How does a helix hold on to a surface where greasy side chains sit among charges and exposed backbone? That is the problem posed by this site on the acyl-coenzyme A thioesterase THEM4 from a Bacteroidota bacterium. Covering nonpolar atoms is generally favorable, but polar groups stripped of water need new partners.

The target sequence: MRKIINPYDTLPGSHCFGCSKQNLQGLQMEFYEEGEEIISRWTPKRAFQGYNNVLHGGIQATLMDEIASWLVYVKMLTAGVTSKLDIRYKKPVPIDQGALELRAKINEVKRNLVFISIVLYDAEKNLCSQAEAVFFTYSREYSQKHLGYPENPNLYEEEA

The starting design, a 94-residue minibinder: MAMSRESERRFAEGLMRAARRLVRYVVERDRSKVNMVVQRLANAYGLSDAEADRLRRLVRRQFGLSRRRARRAFAALRRMSAEEVLRLYRRARR

Predicted starting complex, target first:
């Protein structure tokens, strides 16, 4: 399992709600690659609760959208935008039990459309929600010019 | 015409690096994984839709090879220079 470098963390003005460490009001997600999957472990805060002790469904949607974006970034070597995110909420997610685990993988690629499945497990490893996403990808040149995809991406943290 | 010479060279190198995965997917007749690899190359190296479709068909023509024949076909790519790979790619585009 390899940790994915967030190249935007060193750029002034970067404030992505999902992944930027410069956004203190954001989710500050981190991502790892394991085989065909992208994985994120993320600990809820009270600031993100909906009903008492329950993680807001909108925050779950943001987590899922973000991991899908990073799956495209790593696996398709370009940027994309969400065309569809279809979420099924199966169980409430407590905010007081520690880190969640999200996993995302590509199901199918049809040219510039990428079909993605995402699952979210609570700290007790219960499947709490899942999603199917469709991403529209751009050429790498377009992504670099318009969407900030790095010129020479260094995808993974190095090991000495 | 659609790619510069430098882009074609980088594409050929990318194809050589992808060769081992393509062997597996061709032997398994895994259409979905071939689509993913081809689109990944198209994104990385700026292939047009027509070029990507052509590459996809070229790889899919290798479905049905035994594991040994597929390894031989793609192993040769790994030993070739980018220019040699481009010559084969251009011939196979017909």
């Amino acid at each position: 399992m390899r940790k994915i470098i967030n190249p935007y963390d060193t750029l002034p003005g970067s404030h992505c709600f999902g992944c930027s460490k410069q956004n203190l009001q954001g989710l500050q997600m981190e991502f790892y690659e394991e085989g065909e999957e992208i994985i994120s472990r993320w600990t809820p805060k009270r600031a993100f609760q909906g009903y008492n002790n329950v993680l807001h469904g909108g925050i779950q949607a943001t987590l899922m959208d973000e991991i899908a974006s990073w799956l495209v970034y790593v696996k398709m070597l370009t940027a994309g935008v969400t065309s569809k995110l279809d979420i099924r909420y199966k169980k409430p997610v407590p905010i007081d039990q520690g880190a969640l685990e999200l996993r995302a993988k590509i199901n199918e690629v049809k040219r510039n459309l990428v079909f993605i499945s995402i699952v979210l497990y609570d700290a007790e490893k219960n499947l709490c929600s899942q999603a199917e996403a469709v991403f529209f990808t751009y050429s790498r040149e377009y992504s670099q010019k318009h969407l900030g995809y790095p010129e020479n991406p260094n995808l993974y943290e190095e090991e000495a | 015409m659609a790619m510069s010479r430098e882009s074609e060279r980088r594409f050929a190198e990318g194809l050589m690096r992808a060769a081992r995965r393509l062997v597996r997917y061709v032997v398994e007749r895994d259409r979905s994984k071939v689509n993913m690899v081809v689109q990944r190359l198209a994104n990385a190296y700026g292939l047009s839709d027509a070029e990507a479709d052509r590459l996809r068909r070229l790889v899919r023509r290798q479905f049905g090879l035994s594991r040994r024949r597929a390894r031989r076909a793609f192993a040769a790519l790994r030993r070739m220079s980018a220019e040699e790979v481009l010559r084969l790619y251009r011939r196979a585009r017909r």

All structures here are computed, and every effect on binding comes from a calculation rather than an experiment.

At the start, the binder's helix 2 lies across target strand, helix and loop residues, while helix 3 reaches target R111. Each variant makes several replacements in the best binder so far, called the parent.

Problem: Binder R40 and N43, on helix 2, hydrogen-bond to the backbone of target K75 and M76, respectively. D53, on helix 3, forms a salt bridge with target R111. Does R40E+N43E+D53W retain, exceed or fall short of the parent's predicted binding?

Solution: It falls far short, and no reliable binding arrangement emerges. Tryptophan cannot replace the salt bridge, and charged glutamate side chains cannot donate hydrogen bonds, so any of these replacements could contribute.

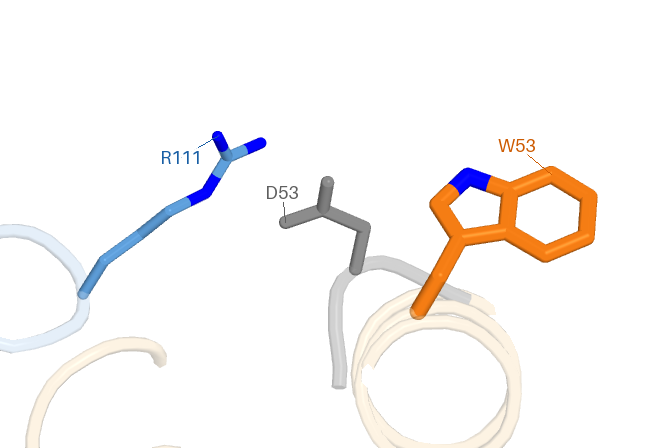
D53W laid onto the parent's pose near target R111, with the old side chain gray, the new one orange and the target blue. Each close-up shows one of several predicted models, with close polar atoms joined by dashes; only those that persist from model to model count as bonds in the text.

Problem: On helix 2, S32 bonds to the backbone of target N107, R40 meets target K75 and L77, and A44 only grazes target L77 and R140. Where does S32T+R40Q+A44L land relative to the parent?

Solution: Above it in predicted binding, so it becomes the parent. T32 and Q40 preserve the backbone bonds, while L44 rests against target L77 and R140. Leucine plausibly fills space that alanine leaves open, though its effect is not isolated.

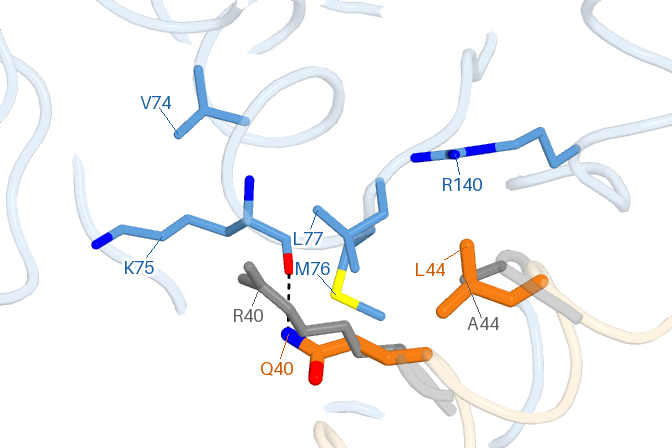
R40Q and A44L beside target K75, M76, L77 and R140.

Problem: Binder K33 pairs with target E36, and binder M36 touches target M76 and V109. N43 bonds to the target backbone at M76 and R140 and leans on T78. Does K33A+M36I+N43Q weaken predicted binding?

Solution: Yes, it is weaker. A33 loses the salt bridge, I36 touches target M76 and I106, and Q43 keeps only a bond to target R140. The lost charge pair and an amide too long for its niche are both plausible causes.

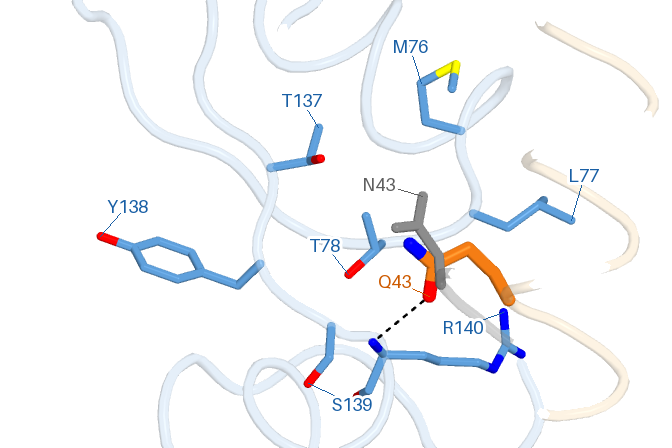
N43Q among target M76, T78 and R140.

Problem: Binder T32 bonds to target N107, M36 covers a nonpolar patch, and D53 pairs with target R111. How does predicted affinity change with T32D+M36R+D53N?

Solution: It falls sharply. R36 gains a salt bridge to target E36, but D32 hardly reaches target N107, and N53 holds target R111 with just a hydrogen bond. Binder N35 also loses its grip on target V109. The new charge pair apparently cannot repay these losses.

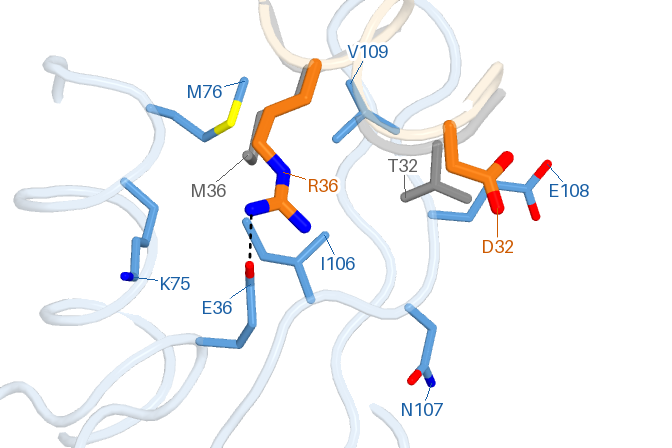
M36R and T32D near target E36, I106, N107 and V109.

Problem: Binder Q39 lies against target M76, V109 and R111, next to the patch under M36, while T32 bonds to the target's strand. Is T32A+M36K+Q39L expected to match, exceed or fall short of the parent's binding?

Solution: It falls well short, with no trustworthy placement on the target. Removing a hydroxyl and putting a charge over nonpolar side chains are possible reasons.

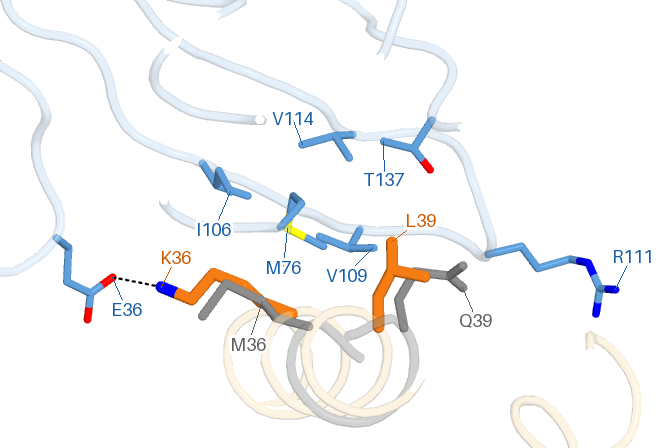
Q39L and M36K with target M76, I106, V109 and R111.

Problem: Binder N35, on helix 2, bonds to the backbone of target V109. L44 touches target L77 and R140, and R56, on helix 3, sits near the similarly charged target R111. Where does the prediction put N35H+L44F+R56Y?

Solution: Far below the parent. The complex is too uncertain to read contacts from, but rigid rings may fit poorly where asparagine and leucine sit.

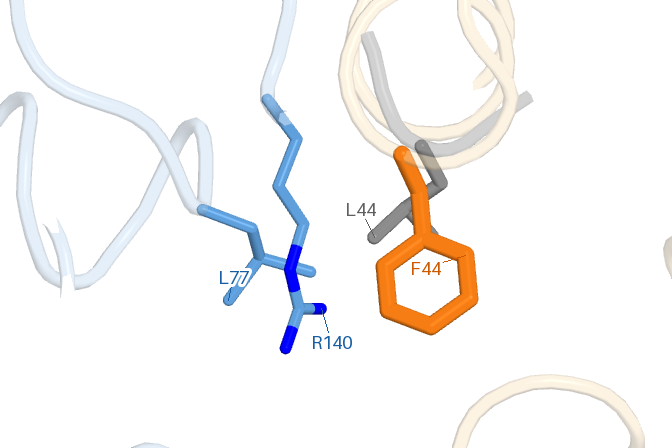
L44F beside target L77 and R140.

Problem: Binder Q39 touches target M76, V109 and R111, Q40 bonds to target K75, L44 covers target L77, and D53 pairs with target R111. Does Q39V+Q40V+L44M+D53N make a weaker predicted binder?

Solution: Yes, much weaker, and no convincing complex forms. Valine lacks glutamine's reach and amide and is less comfortable in a helix, which may compound the loss of charge at 53.

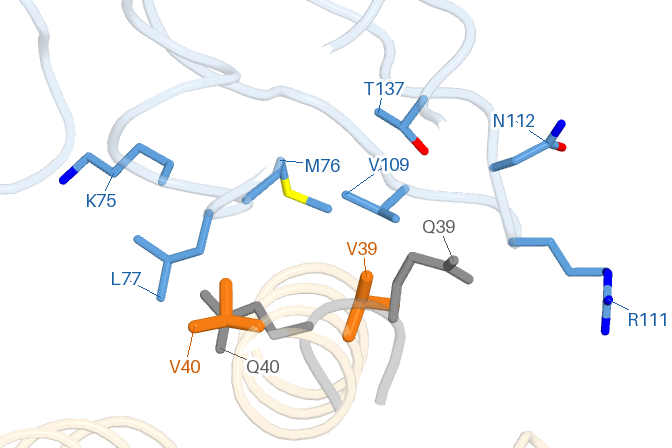
Q39V and Q40V near target K75, M76, L77 and V109.

Problem: Binder N35 and N43 bond to the target backbone at V109 and M76, and R56 neighbors target R111. What happens to predicted affinity with N35S+N43M+R56D?

Solution: It drops steeply, leaving the binder's position unresolved. Aspartate should remove a repulsion, but losing the asparagine amides may well outweigh any such benefit.

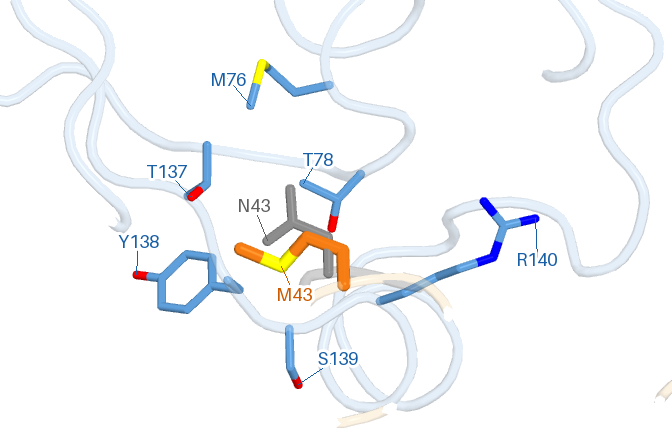
N43M among target M76, T78 and R140.

Problem: E28 on helix 1 and A50 on helix 3 have no lasting target contacts, whereas T32 bonds to the backbone of target N107. Does E28Q+T32I+A50E retain, exceed or fall short of the parent's computed binding?

Solution: It falls short. I32 touches target N107 without the hydrogen bond, and binder M36 slips off target M76. The missing hydroxyl is the likeliest cause, since Q28 and E50 still do not engage the target.

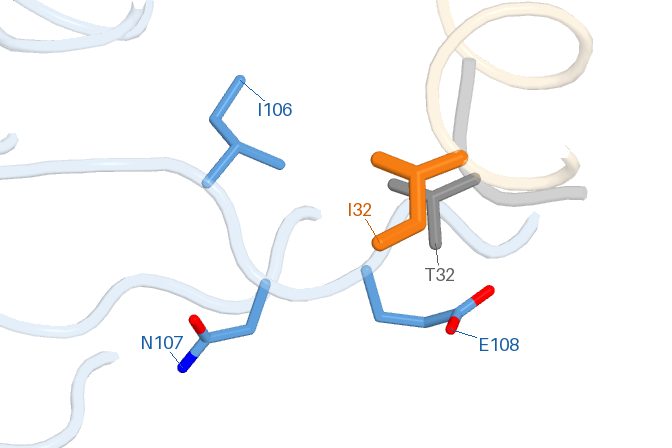
T32I beside target I106, N107 and E108.

Problem: Binder Q40 and N43 hold the backbone of target K75 and M76, while D49, on helix 3, has no regular target partner. Where does Q40I+N43R+D49P land in predicted binding?

Solution: Far below the parent, without a dependable pose. Isoleucine's side chain cannot hydrogen-bond, arginine may be too long for position 43, and proline could disturb its helix.

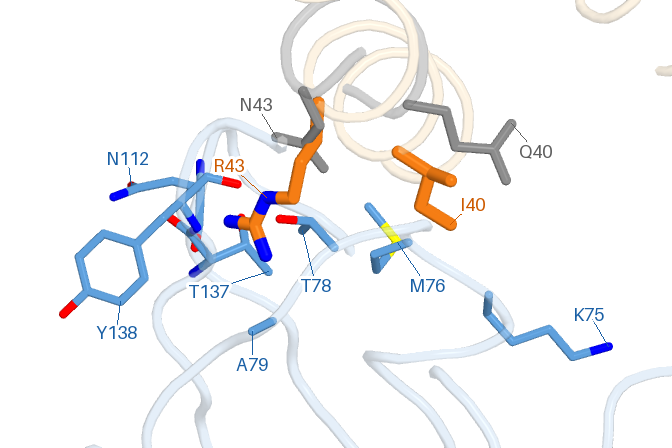
N43R and Q40I laid onto the parent's pose near target K75, M76 and T78.

Problem: Binder T32 and N35 bond to the target strand at N107 and V109, and R56 lies near target R111. Is T32A+N35F+R56D predicted to bind more weakly?

Solution: Yes, by a wide margin, and its placement is uncertain. Neither alanine nor phenylalanine has a polar side chain, so this end of helix 2 probably loses its hold on the strand.

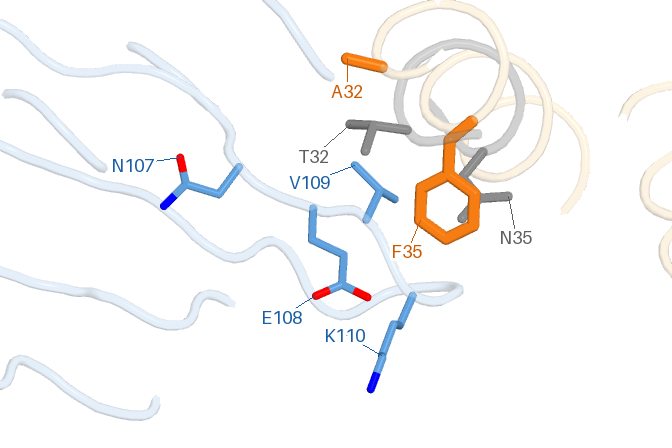
N35F and T32A laid onto the parent's pose along target N107 to K110.

Problem: Binder T32 bonds to target N107, K33 pairs with target E36, M36 covers target M76 and V109, and D49 has no steady partner. How does T32S+K33M+M36S+D49E affect predicted affinity?

Solution: It falls a long way, with no clear binding geometry. Serine at 32 makes the backbone bond in the starting design, so the lost charge at 33 and lost nonpolar bulk at 36 are stronger suspects.

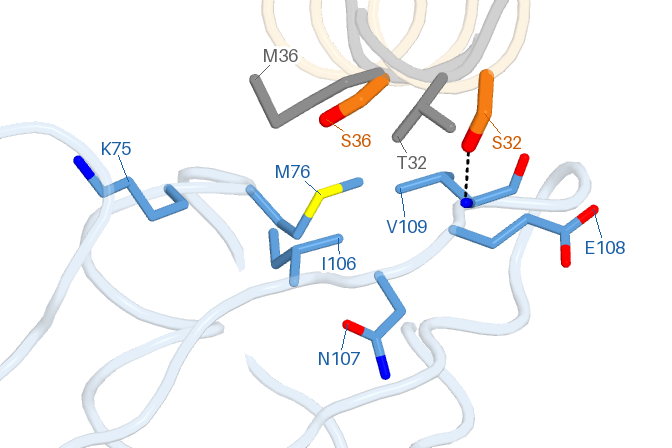
M36S and T32S with target M76, I106, N107 and V109.

Problem: Binder M36 touches target M76 and V109. G46, in the loop after helix 2, makes no stable target contact, nor do A50 and Q62 on helix 3. Does M36I+G46S+A50E+Q62I match, exceed or fall short of the parent's predicted binding?

Solution: It exceeds it, and all four replacements carry forward. I36 settles against target I106, S46 hydrogen-bonds to the backbone of target E141, and R56 now leans on target R111. E50 and I62 remain unengaged. The new loop bond is an appealing explanation, but the repacking could also contribute.

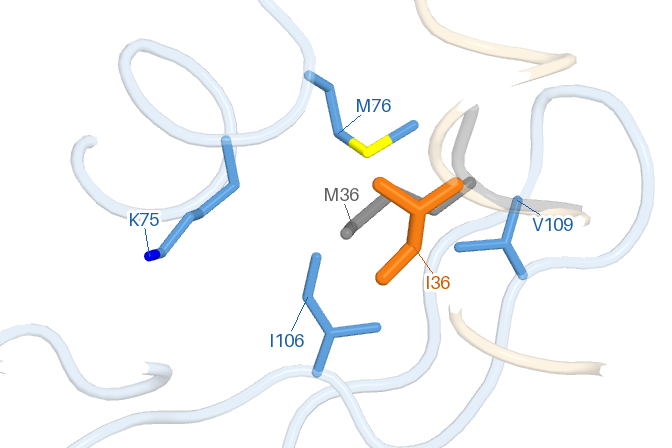
M36I among target K75, M76, I106 and V109.

Problem: In this parent, L44 only brushes target R140. F63 on helix 3 and R93 on helix 5 have no persistent target contacts. Where does L44V+F63R+R93A land?

Solution: Above the parent in predicted binding, and it takes over as parent. V44 nestles against target L77 and R140, and Q39 additionally reaches target N112. Compact valine may seat the helix better. R63 and A93 form no steady target contacts, so the contacts cannot explain any part they play.

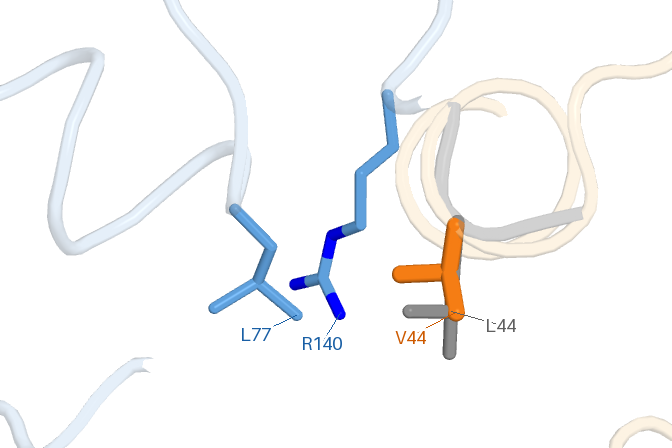
L44V beside target L77 and R140.

Problem: Binder Q39 touches target M76, V109, R111 and N112, S46 bonds to target E141, and D53 pairs with target R111. Does Q39L+S46N+D53V weaken modelled binding?

Solution: Yes, greatly. L39 keeps the same neighbors and N46 keeps the backbone bond, but V53 lets go of target R111, and R56 no longer rests against it. The lost salt bridge is the most visible suspect, although the amide at 39 may matter too.

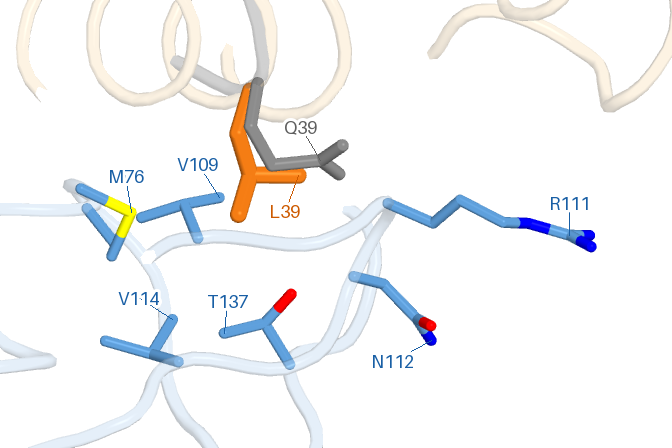
Q39L among target M76, V109, R111 and N112.

Problem: Binder T32 bonds to target N107 and I36 touches target I106. A19 on helix 1 and Y89 on helix 5 lack steady target partners. How does predicted affinity respond to A19G+T32V+I36M+Y89L?

Solution: It falls, despite a new salt bridge from binder R31 to target E108. M36 shifts to target M76, and V32 touches target N107 and E108 without a hydrogen bond. Valine has nearly threonine's shape, which again points to the hydroxyl, though glycine might also loosen helix 1.

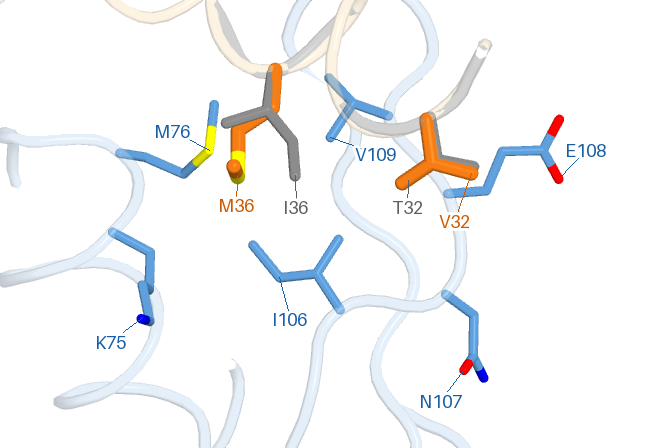
I36M and T32V near target M76, I106, N107 and E108.

Problem: Binder K33 pairs with target E36, N43 engages target M76, T78 and R140, and S46 bonds to target E141. Does K33F+N43S+S46A retain, exceed or fall short of the parent's predicted binding?

Solution: It falls far short, and no credible pose remains. It removes a charge and a loop hydroxyl, and serine at 43 may be too short to stand in for asparagine.

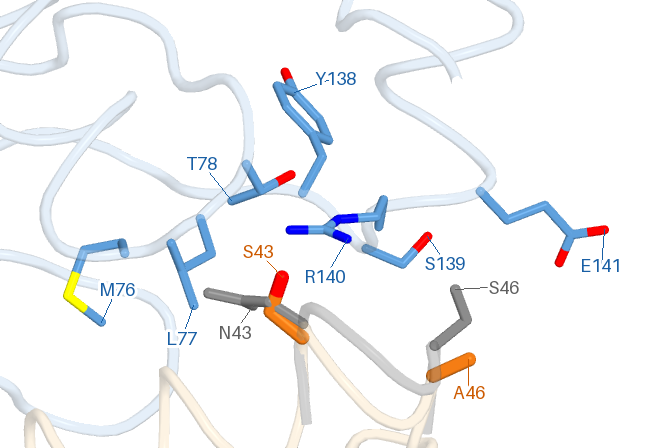
N43S and S46A laid onto the parent's pose near target M76, T78, R140 and E141.

The best design is therefore the parent produced by L44V+F63R+R93A. Relative to the start it carries S32T+M36I+R40Q+A44V+G46S+A50E+Q62I+F63R+R93A, with far better predicted binding and a confidently modelled interface.

Its sequence: MAMSRESERRFAEGLMRAARRLVRYVVERDRTKVNIVVQQLANVYSLSDEEADRLRRLVRRIRGLSRRRARRAFAALRRMSAEEVLRLYRRAAR

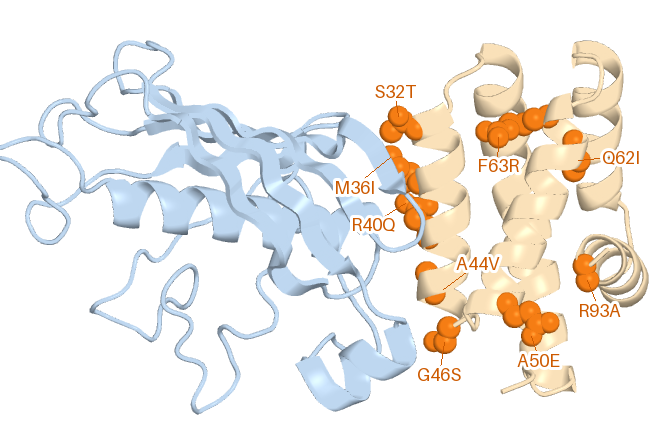
The final complex, with the target pale blue, the binder pale orange and side chains that differ from the start as orange spheres.

The predictions favor a binder that hydrogen-bonds to this target's backbone all along helix 2 and into the following loop. That means a small hydroxyl side chain at 32 for target N107, asparagine at 35 for target V109, glutamine at 40 for target K75, asparagine at 43 for target M76, and serine at 46 for target E141.

Between those bonds, they favor moderate nonpolar bulk: isoleucine or methionine at 36 near target I106 and M76, and valine or leucine at 44 against target L77 and R140. Glutamine at 39 spans the middle of the site. Complementary charges flank it, with binder K33 facing target E36 and binder D53 facing target R111.

Because the replacements come in groups, each single preference is an inference. Still, the predictions argue against trading the backbone-binding side chains for greasy ones, putting a charged or small polar residue at binder position 36, or neutralizing K33 or D53. They also favor leaving binder N35 and N43 alone, since every variant that replaces either is predicted to bind more weakly.